# Fitting a minibinder to helices, loops and a strand edge

How does a small helical protein grip a surface that mixes greasy side chains, charges and exposed backbone? Burying the hydrophobic parts pays, but polar groups covered along the way need new partners to replace water. That is the problem on our target, a bacterial formylmethanofuran dehydrogenase subunit E domain-containing protein.

Target sequence: MINDYVNAELMGAKKFHGHLGPYLVIGMRMGHLISSVLGDKPFSYRIHASVGWNPPPSCVIDGLQLTTPCTVGNSMIRVEELGDIEAWAKMDAREVKLRLIPQVRKRIDEETTKENEETFAGEIWEAGIEELFELHMSSS

Starting binder, 76 residues: GDEEWVEIAQEILEARRKYKNYDRFMEEVLKIIEKYPEYAKRIFKFAKLFVRYRDLKKIPAFREILKKYPQLRELV

The two are predicted to dock like this:
């Protein structure tokens, strides 16, 4: 998949992060969804991510920083203890929440190797958002 | 806040839940764009996240959207 074409966004992510693996791209897909709903204005919402500070799940953090106006450094990403690998954001009364589907998480954790990580990342990039996440949105 | 946009995004999500078929979903997306033309770019960006990237250009309704709204081609 990634080998079938060059994608500038994935290439930039790889350069920033150091490698192109599944959790980096999971974070990028989460960030695309969140920013499509809540917008790109800096400091308008905070993302909470239950991914912990240890790789591989913590690679989601870099994906979120690459795709939203939120970073750890600008205090708009709050990294929480590793849980269900969930990201949520709230702006006023509006909330967006994404949770990595357990079967996808299991596949990532059990099947990723040095040899296949970029192919797997490409699958995640190409997937429809519902193939990766349970999505919940609310208002008021 | 952008309350109107979030309501539109919920309409898109409801259409996706109702129609698993990509072409049917994109037909509904076109109707939503026609209802809220000032949101066409945001609607399109959000909706295409639900379709496998490789399949987008194969969908007849997706092509119809680009024909009616050529400015959206830059977002593909």
């Amino acid at each position: 998949m990634i080998n079938d074409y060059v994608n500038a966004e994935l290439m930039g992510a790889k350069k920033f992060h150091g490698h192109l693996g599944p959790y980096l791209v999971i974070g990028m897909r989460m960030g695309h969804l969140i920013s499509s709903v809540l917008g790109d204005k800096p400091f308008s919402y905070r993302i909470h991510a239950s991914v912990g500070w240890n790789p591989p799940p913590s690679c989601v953090i870099d994906g979120l920083q690459l795709t939203t106006p939120c970073t750890v450094g600008n205090s708009m990403i709050r990294v929480e203890e590793l849980g269900d690998i969930e990201a949520w954001a709230k702006m006023d009364a509006r909330e967006v929440k994404l949770r990595l589907i357990p079967q996808v998480r299991k596949r990532i954790d059990e099947e990723t190797t040095k040899e296949n990580e970029e192919t797997f990342a490409g699958e995640i990039w190409e997937a429809g958002i519902e193939e990766l996440f349970e999505l919940h949105m609310s208002s008021s | 806040g952008d309350e109107e946009w979030v309501e539109i995004a919920q309409e898109i999500l409801e259409a996706r839940r109702k129609y698993k078929n990509y072409d049917r979903f994109m037909e509904e997306v076109l109707k939503i764009i026609e209802k809220y033309p000032e949101y066409a770019k945001r609607i399109f960006k959000f909706a295409k996240l639900f379709v496998r990237y490789r399949d987008l250009k194969k969908i007849p309704a997706f092509r119809e959207i680009l024909k009616k709204y050529p400015q959206l081609r830059e977002l593909v």

Every structure and binding outcome here is computed rather than measured. Each mutant is built from, and compared with, the working design, meaning the best binder so far.

## 1. Binder positions 7, 52 and 54

With lysine in place of Glu7, tyrosine in place of Arg52 and tryptophan in place of Arg54, predicted affinity sinks far below the starting design's. Position 7 has no lasting target contact either way. Tyr52 trades a salt bridge with the target's Glu131 for contact with its Glu126, which Trp54 also touches. Two aromatics may suit this acidic patch poorly, but their effects cannot be separated.

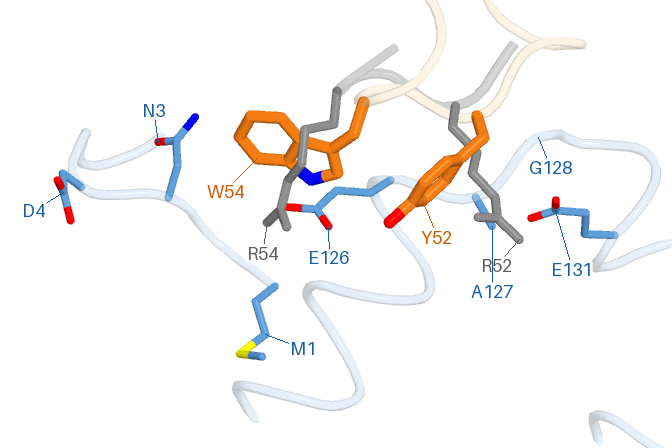
Tyr52 and Trp54 near target Glu126 and Glu131, with old side chains gray, new ones orange and target residues blue. In every panel, a dashed line is a polar contact in that particular model; the discussion ignores those that don't recur across predictions.

## 2. Binder position 53

Relative to the working design, arginine in place of Tyr53 strengthens the modelled association. At the start of helix 4, it keeps the backbone hydrogen bond with the target's Glu126, leans against its Trp125 and bonds to that residue's backbone, despite the like charge of target Arg29 nearby. The gain could come from adding arginine or from removing the ring. Arg53 is carried forward.

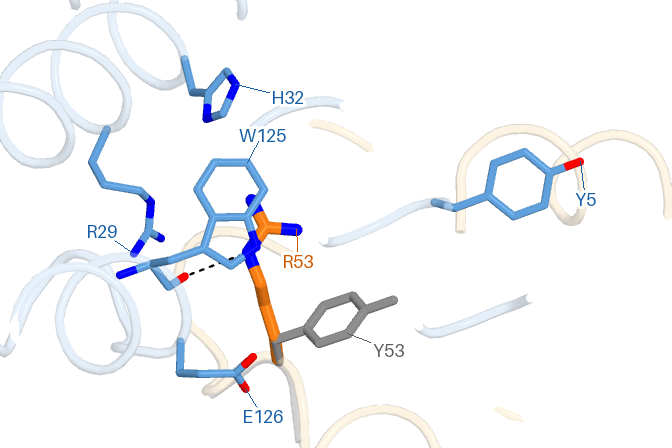
Arginine in place of Tyr53, near target Arg29, Trp125 and Glu126.

## 3. Binder position 53 again

Serine in place of Arg53 leaves predicted binding about as it is. The contacts with target Trp125 disappear, as does the nearby like charge, while the backbone bond with target Glu126 survives. Arginine's reach seems dispensable, so losing the tyrosine ring may be what helped. Arg53 stays.

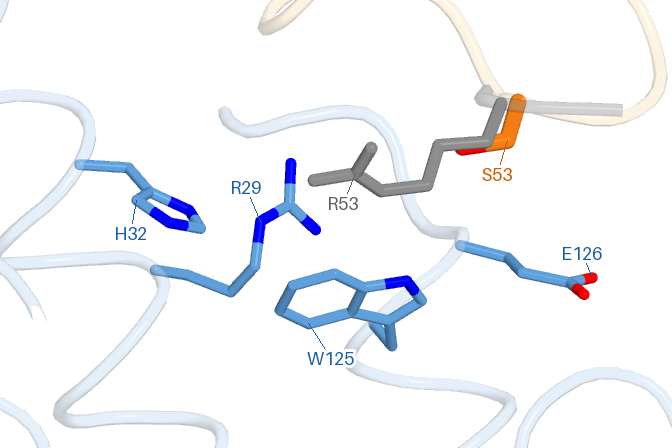
Serine in place of Arg53, near target Trp125 and Glu126.

## 4. Binder positions 6, 9 and 53

With aspartate in place of Val6, tyrosine in place of Ala9 and asparagine in place of Arg53, affinity probably stays level. On helix 1, Asp6 forms a salt bridge with the target's Arg94, and Tyr9 reaches its Val37, Arg94 and Ser139. Asn53 keeps the hydrogen bonds to target Trp125 and Glu126. The added contacts bring no net gain, and nothing is kept.

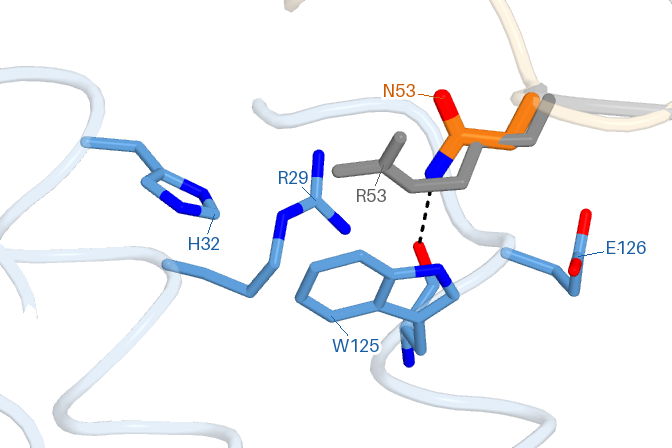
Asparagine in place of Arg53, near target Arg29, Trp125 and Glu126.

## 5. Binder position 57

Tryptophan in place of Lys57 makes little difference to the predicted association. Neither side chain at this helix 4 position settles against the target, so the large ring has no partner there. Lys57 remains.

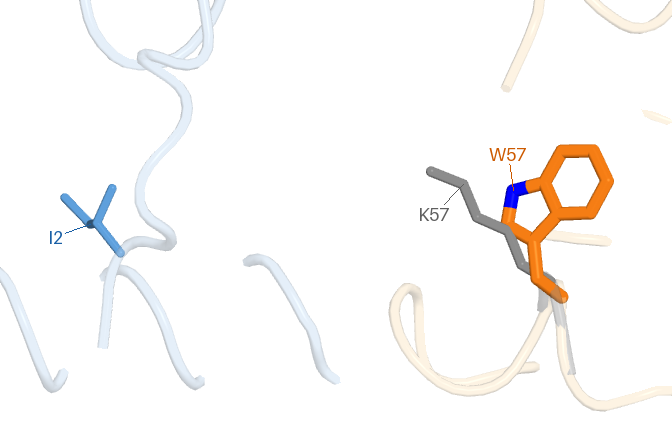
Tryptophan in place of Lys57, shown with target Ile2.

## 6. Binder position 51

Lysine in place of Val51 greatly weakens predicted binding. Both residues only graze the target, near its Gly128, yet binder Arg42, Phe46 and Leu49 all lose contacts. Valine may brace the loop after helix 3 in a way that a long, charged side chain cannot. It stays.

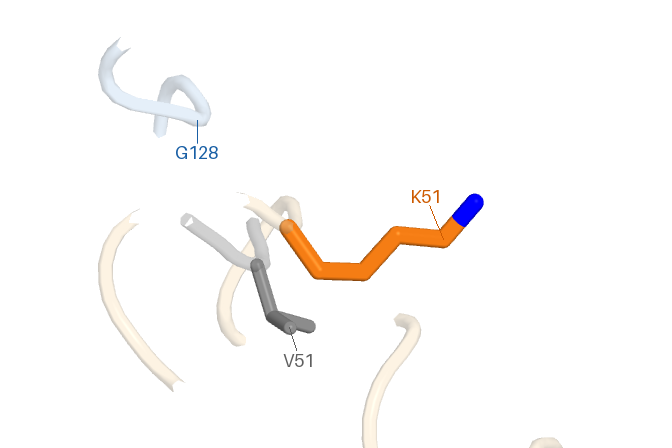
Lysine in place of Val51, near target Gly128.

## 7. Binder positions 6, 49 and 53

With aspartate in place of Val6, tyrosine in place of Leu49 and phenylalanine in place of Arg53, affinity probably falls far below the working design's. Asp6 again pairs with target Arg94, but Tyr49 loses leucine's contact with target Leu33, and Phe53 lets go of target Trp125. Since Asp6 appeared in a neutral mutant, suspicion falls on the two rings, though neither is tested alone.

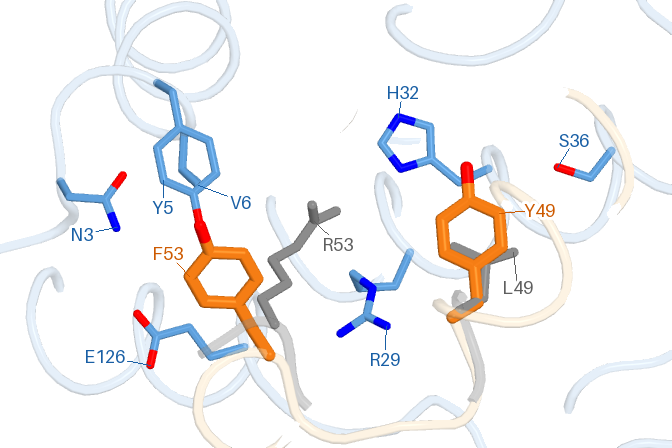
Tyr49 and Phe53, near target Tyr5, His32 and Glu126.

## 8. Binder position 42

Relative to the working design, tryptophan in place of Arg42 strengthens the computed association. On helix 3, arginine offered a hydrogen bond to the backbone of target Val37. Tryptophan instead lies across target Ser36, Leu38 and Gly39, where a helix runs into a loop. Covering this surface with a broad ring seems worth more than the lost bond. Trp42 is carried forward.

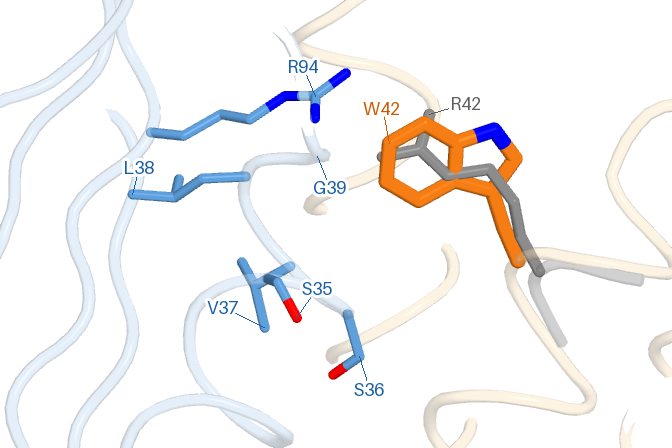
Tryptophan in place of Arg42, beside target Ser36, Leu38 and Gly39.

## 9. Binder positions 2, 6 and 52

Alanine in place of Asp2, phenylalanine in place of Val6 and proline in place of Arg52 together strengthen predicted binding. Valine touched target Arg94 and Ser139, and Phe6 extends that footprint to Val37, Met137 and Ser138. Ala2 gives up a salt bridge with target Arg94 but also ends a like-charge encounter with target Asp92. Pro52 rests on target Gly128, abandoning the salt bridge to Glu131. Phe6 is a plausible but unproven source of the gain. All three are carried forward.

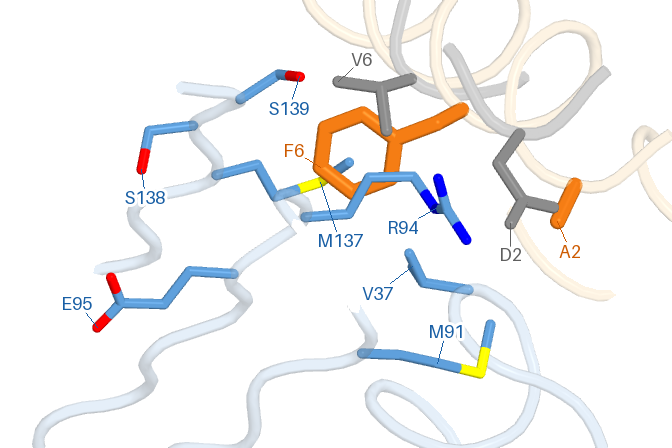
Ala2 and Phe6, near target Val37, Arg94 and Met137.

## 10. Binder position 5

With asparagine in place of Trp5, affinity probably drops below the working design's. This helix 1 tryptophan covers target Val37 and hydrogen-bonds to the backbone of target Ser36 and Val37, whereas asparagine merely brushes Ser36. Though polar, it appears too short for either job. Trp5 stays.

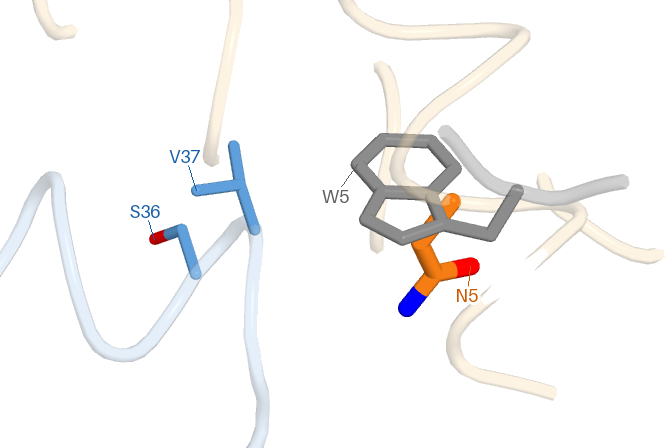
Asparagine in place of Trp5, near target Ser36 and Val37.

## 11. Binder positions 16, 49 and 52

Asparagine in place of Arg16, arginine in place of Leu49 and glutamine in place of Pro52 weaken the modelled association. Asn16 reduces a salt bridge with target Glu130 to a hydrogen bond, although binder Arg17 steps in, and Gln52 bonds to target Glu131. Arg49 keeps leucine's contacts but brings a charge beside the target's hydrophobic Leu33. That may be costly, but the blame cannot be assigned, and none is kept.

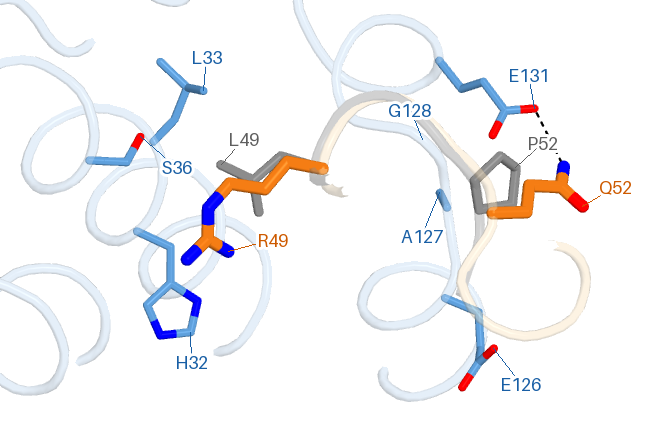
Arg49 and Gln52, near target His32, Leu33 and Glu131.

## 12. Binder position 76

Isoleucine in place of Val76 leaves predicted binding essentially unchanged. This is a conservative mutation at the end of the chain, where neither residue engages the target. Val76 remains.

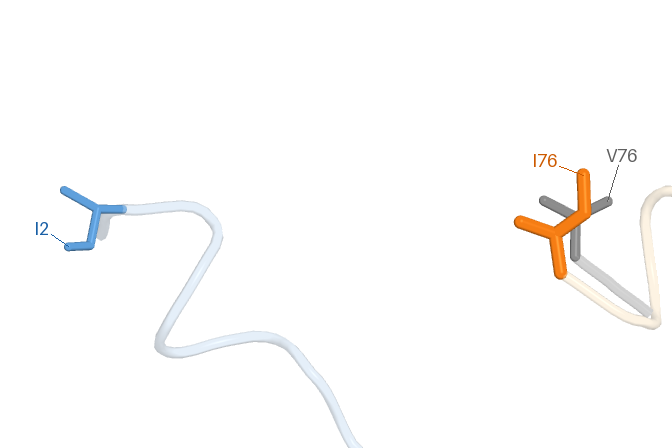
Isoleucine in place of Val76, shown with target Ile2.

## 13. Binder position 62

With valine in place of Phe62, affinity probably holds level. This helix 5 position has no lasting target contact before or after, which may explain the tolerance. Phe62 is retained.

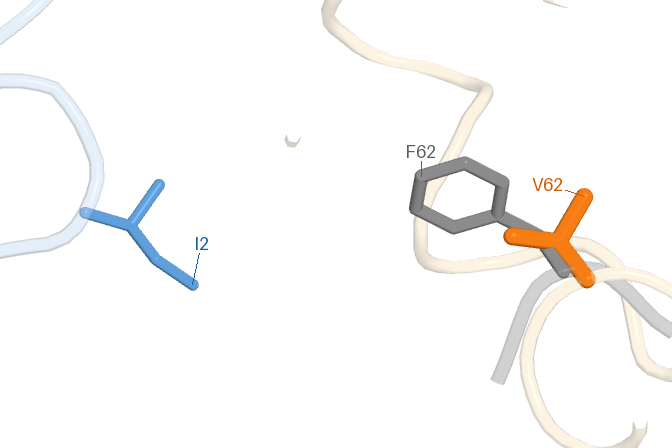
Valine in place of Phe62, shown with target Ile2.

## 14. Binder positions 45, 53 and 54

Relative to the working design, asparagine in place of Lys45, serine in place of Arg53 and lysine in place of Arg54 weaken the predicted association. Asn45, on helix 3, loses the salt bridge with target Asp40, and Lys54 loses the backbone hydrogen bond to target Glu126. Ser53 again releases target Trp125, but it was tolerated alone, which points toward the other two mutations. None is kept.

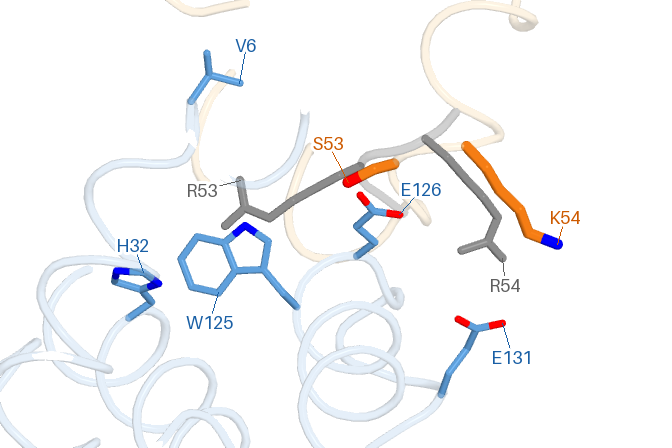
Ser53 and Lys54, near target Trp125 and Glu126.

## 15. Binder position 52

Arginine in place of Pro52 leaves modelled binding about the same. This reversal restores the salt bridge with target Glu131 to no clear benefit, perhaps because water competes for both charges. It also suggests that mutant 9 owes its gain to Ala2, Phe6 or both. Pro52 stays.

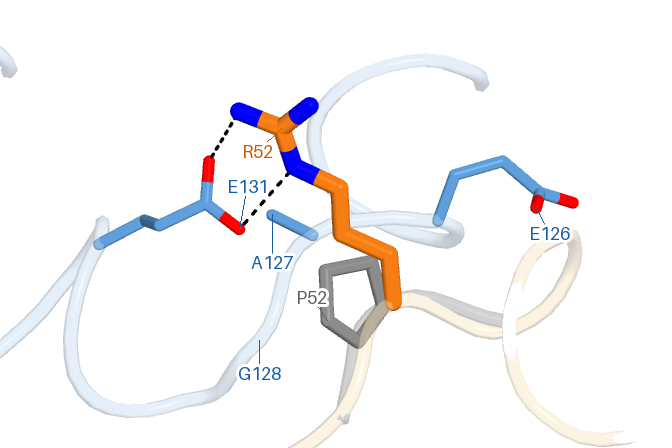
Arginine in place of Pro52, near target Ala127, Gly128 and Glu131.

## 16. Binder position 13

With tyrosine in place of Leu13, affinity probably stays level. Both side chains reach from helix 1 to the target's Leu135 and Met137, and tyrosine adds a hydrogen bond to the Leu135 backbone. That bond may only repay the cost of taking its hydroxyl out of water. Leu13 remains.

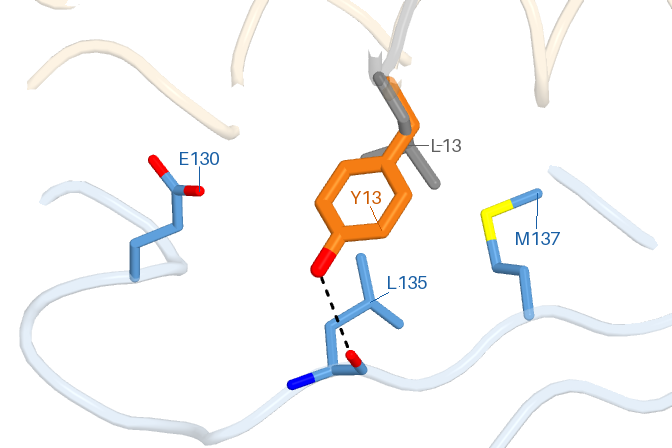
Tyrosine in place of Leu13, beside target Leu135 and Met137.

## What this target wants

The best design is mutant 9, which carries Ala2, Phe6, Trp42, Pro52 and Arg53. It is predicted to bind far better than the starting design, with a confidently modelled interface.

Final sequence: GAEEWFEIAQEILEARRKYKNYDRFMEEVLKIIEKYPEYAKWIFKFAKLFVPRRDLKKIPAFREILKKYPQLRELV

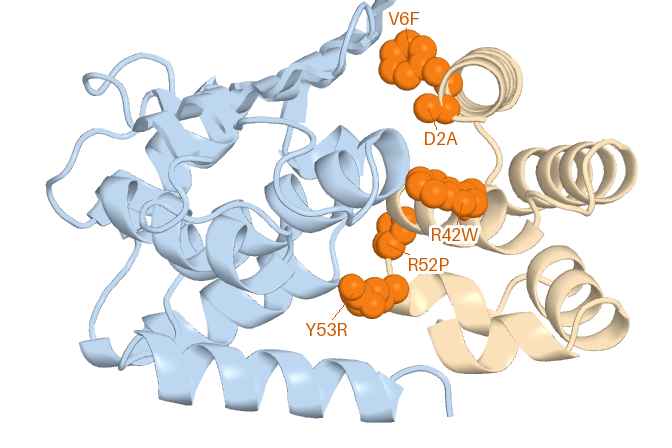
The final complex, with the target pale blue, the binder pale orange and side chains that differ from the start as orange spheres.

The predictions favor large aromatics around the end of the target helix that carries Ser36 and Val37: binder Trp5, Trp42 and probably Phe6. Beside them, binder Leu13, Phe46, Leu49 and Phe50 cover the target's Leu33, Ile129, Leu135 and Met137, although Phe46 and Phe50 are untested.

Backbone hydrogen bonds tie binder position 49 to target Ile129, and positions 53 and 54 to target Glu126. Position 53 accepts polar residues, long or short, and position 52 takes proline or arginine. Binder Arg16 and Lys45, paired with target Glu130 and Asp40, look worth keeping, as does Arg54, though none is tested alone.

The models disfavor swapping Trp5 for a small polar residue, putting lysine in place of Val51 and, more tentatively, replacing Leu49 or placing aromatics at positions 52 to 54. An extra salt bridge or hydrogen bond does not by itself promise better predicted binding.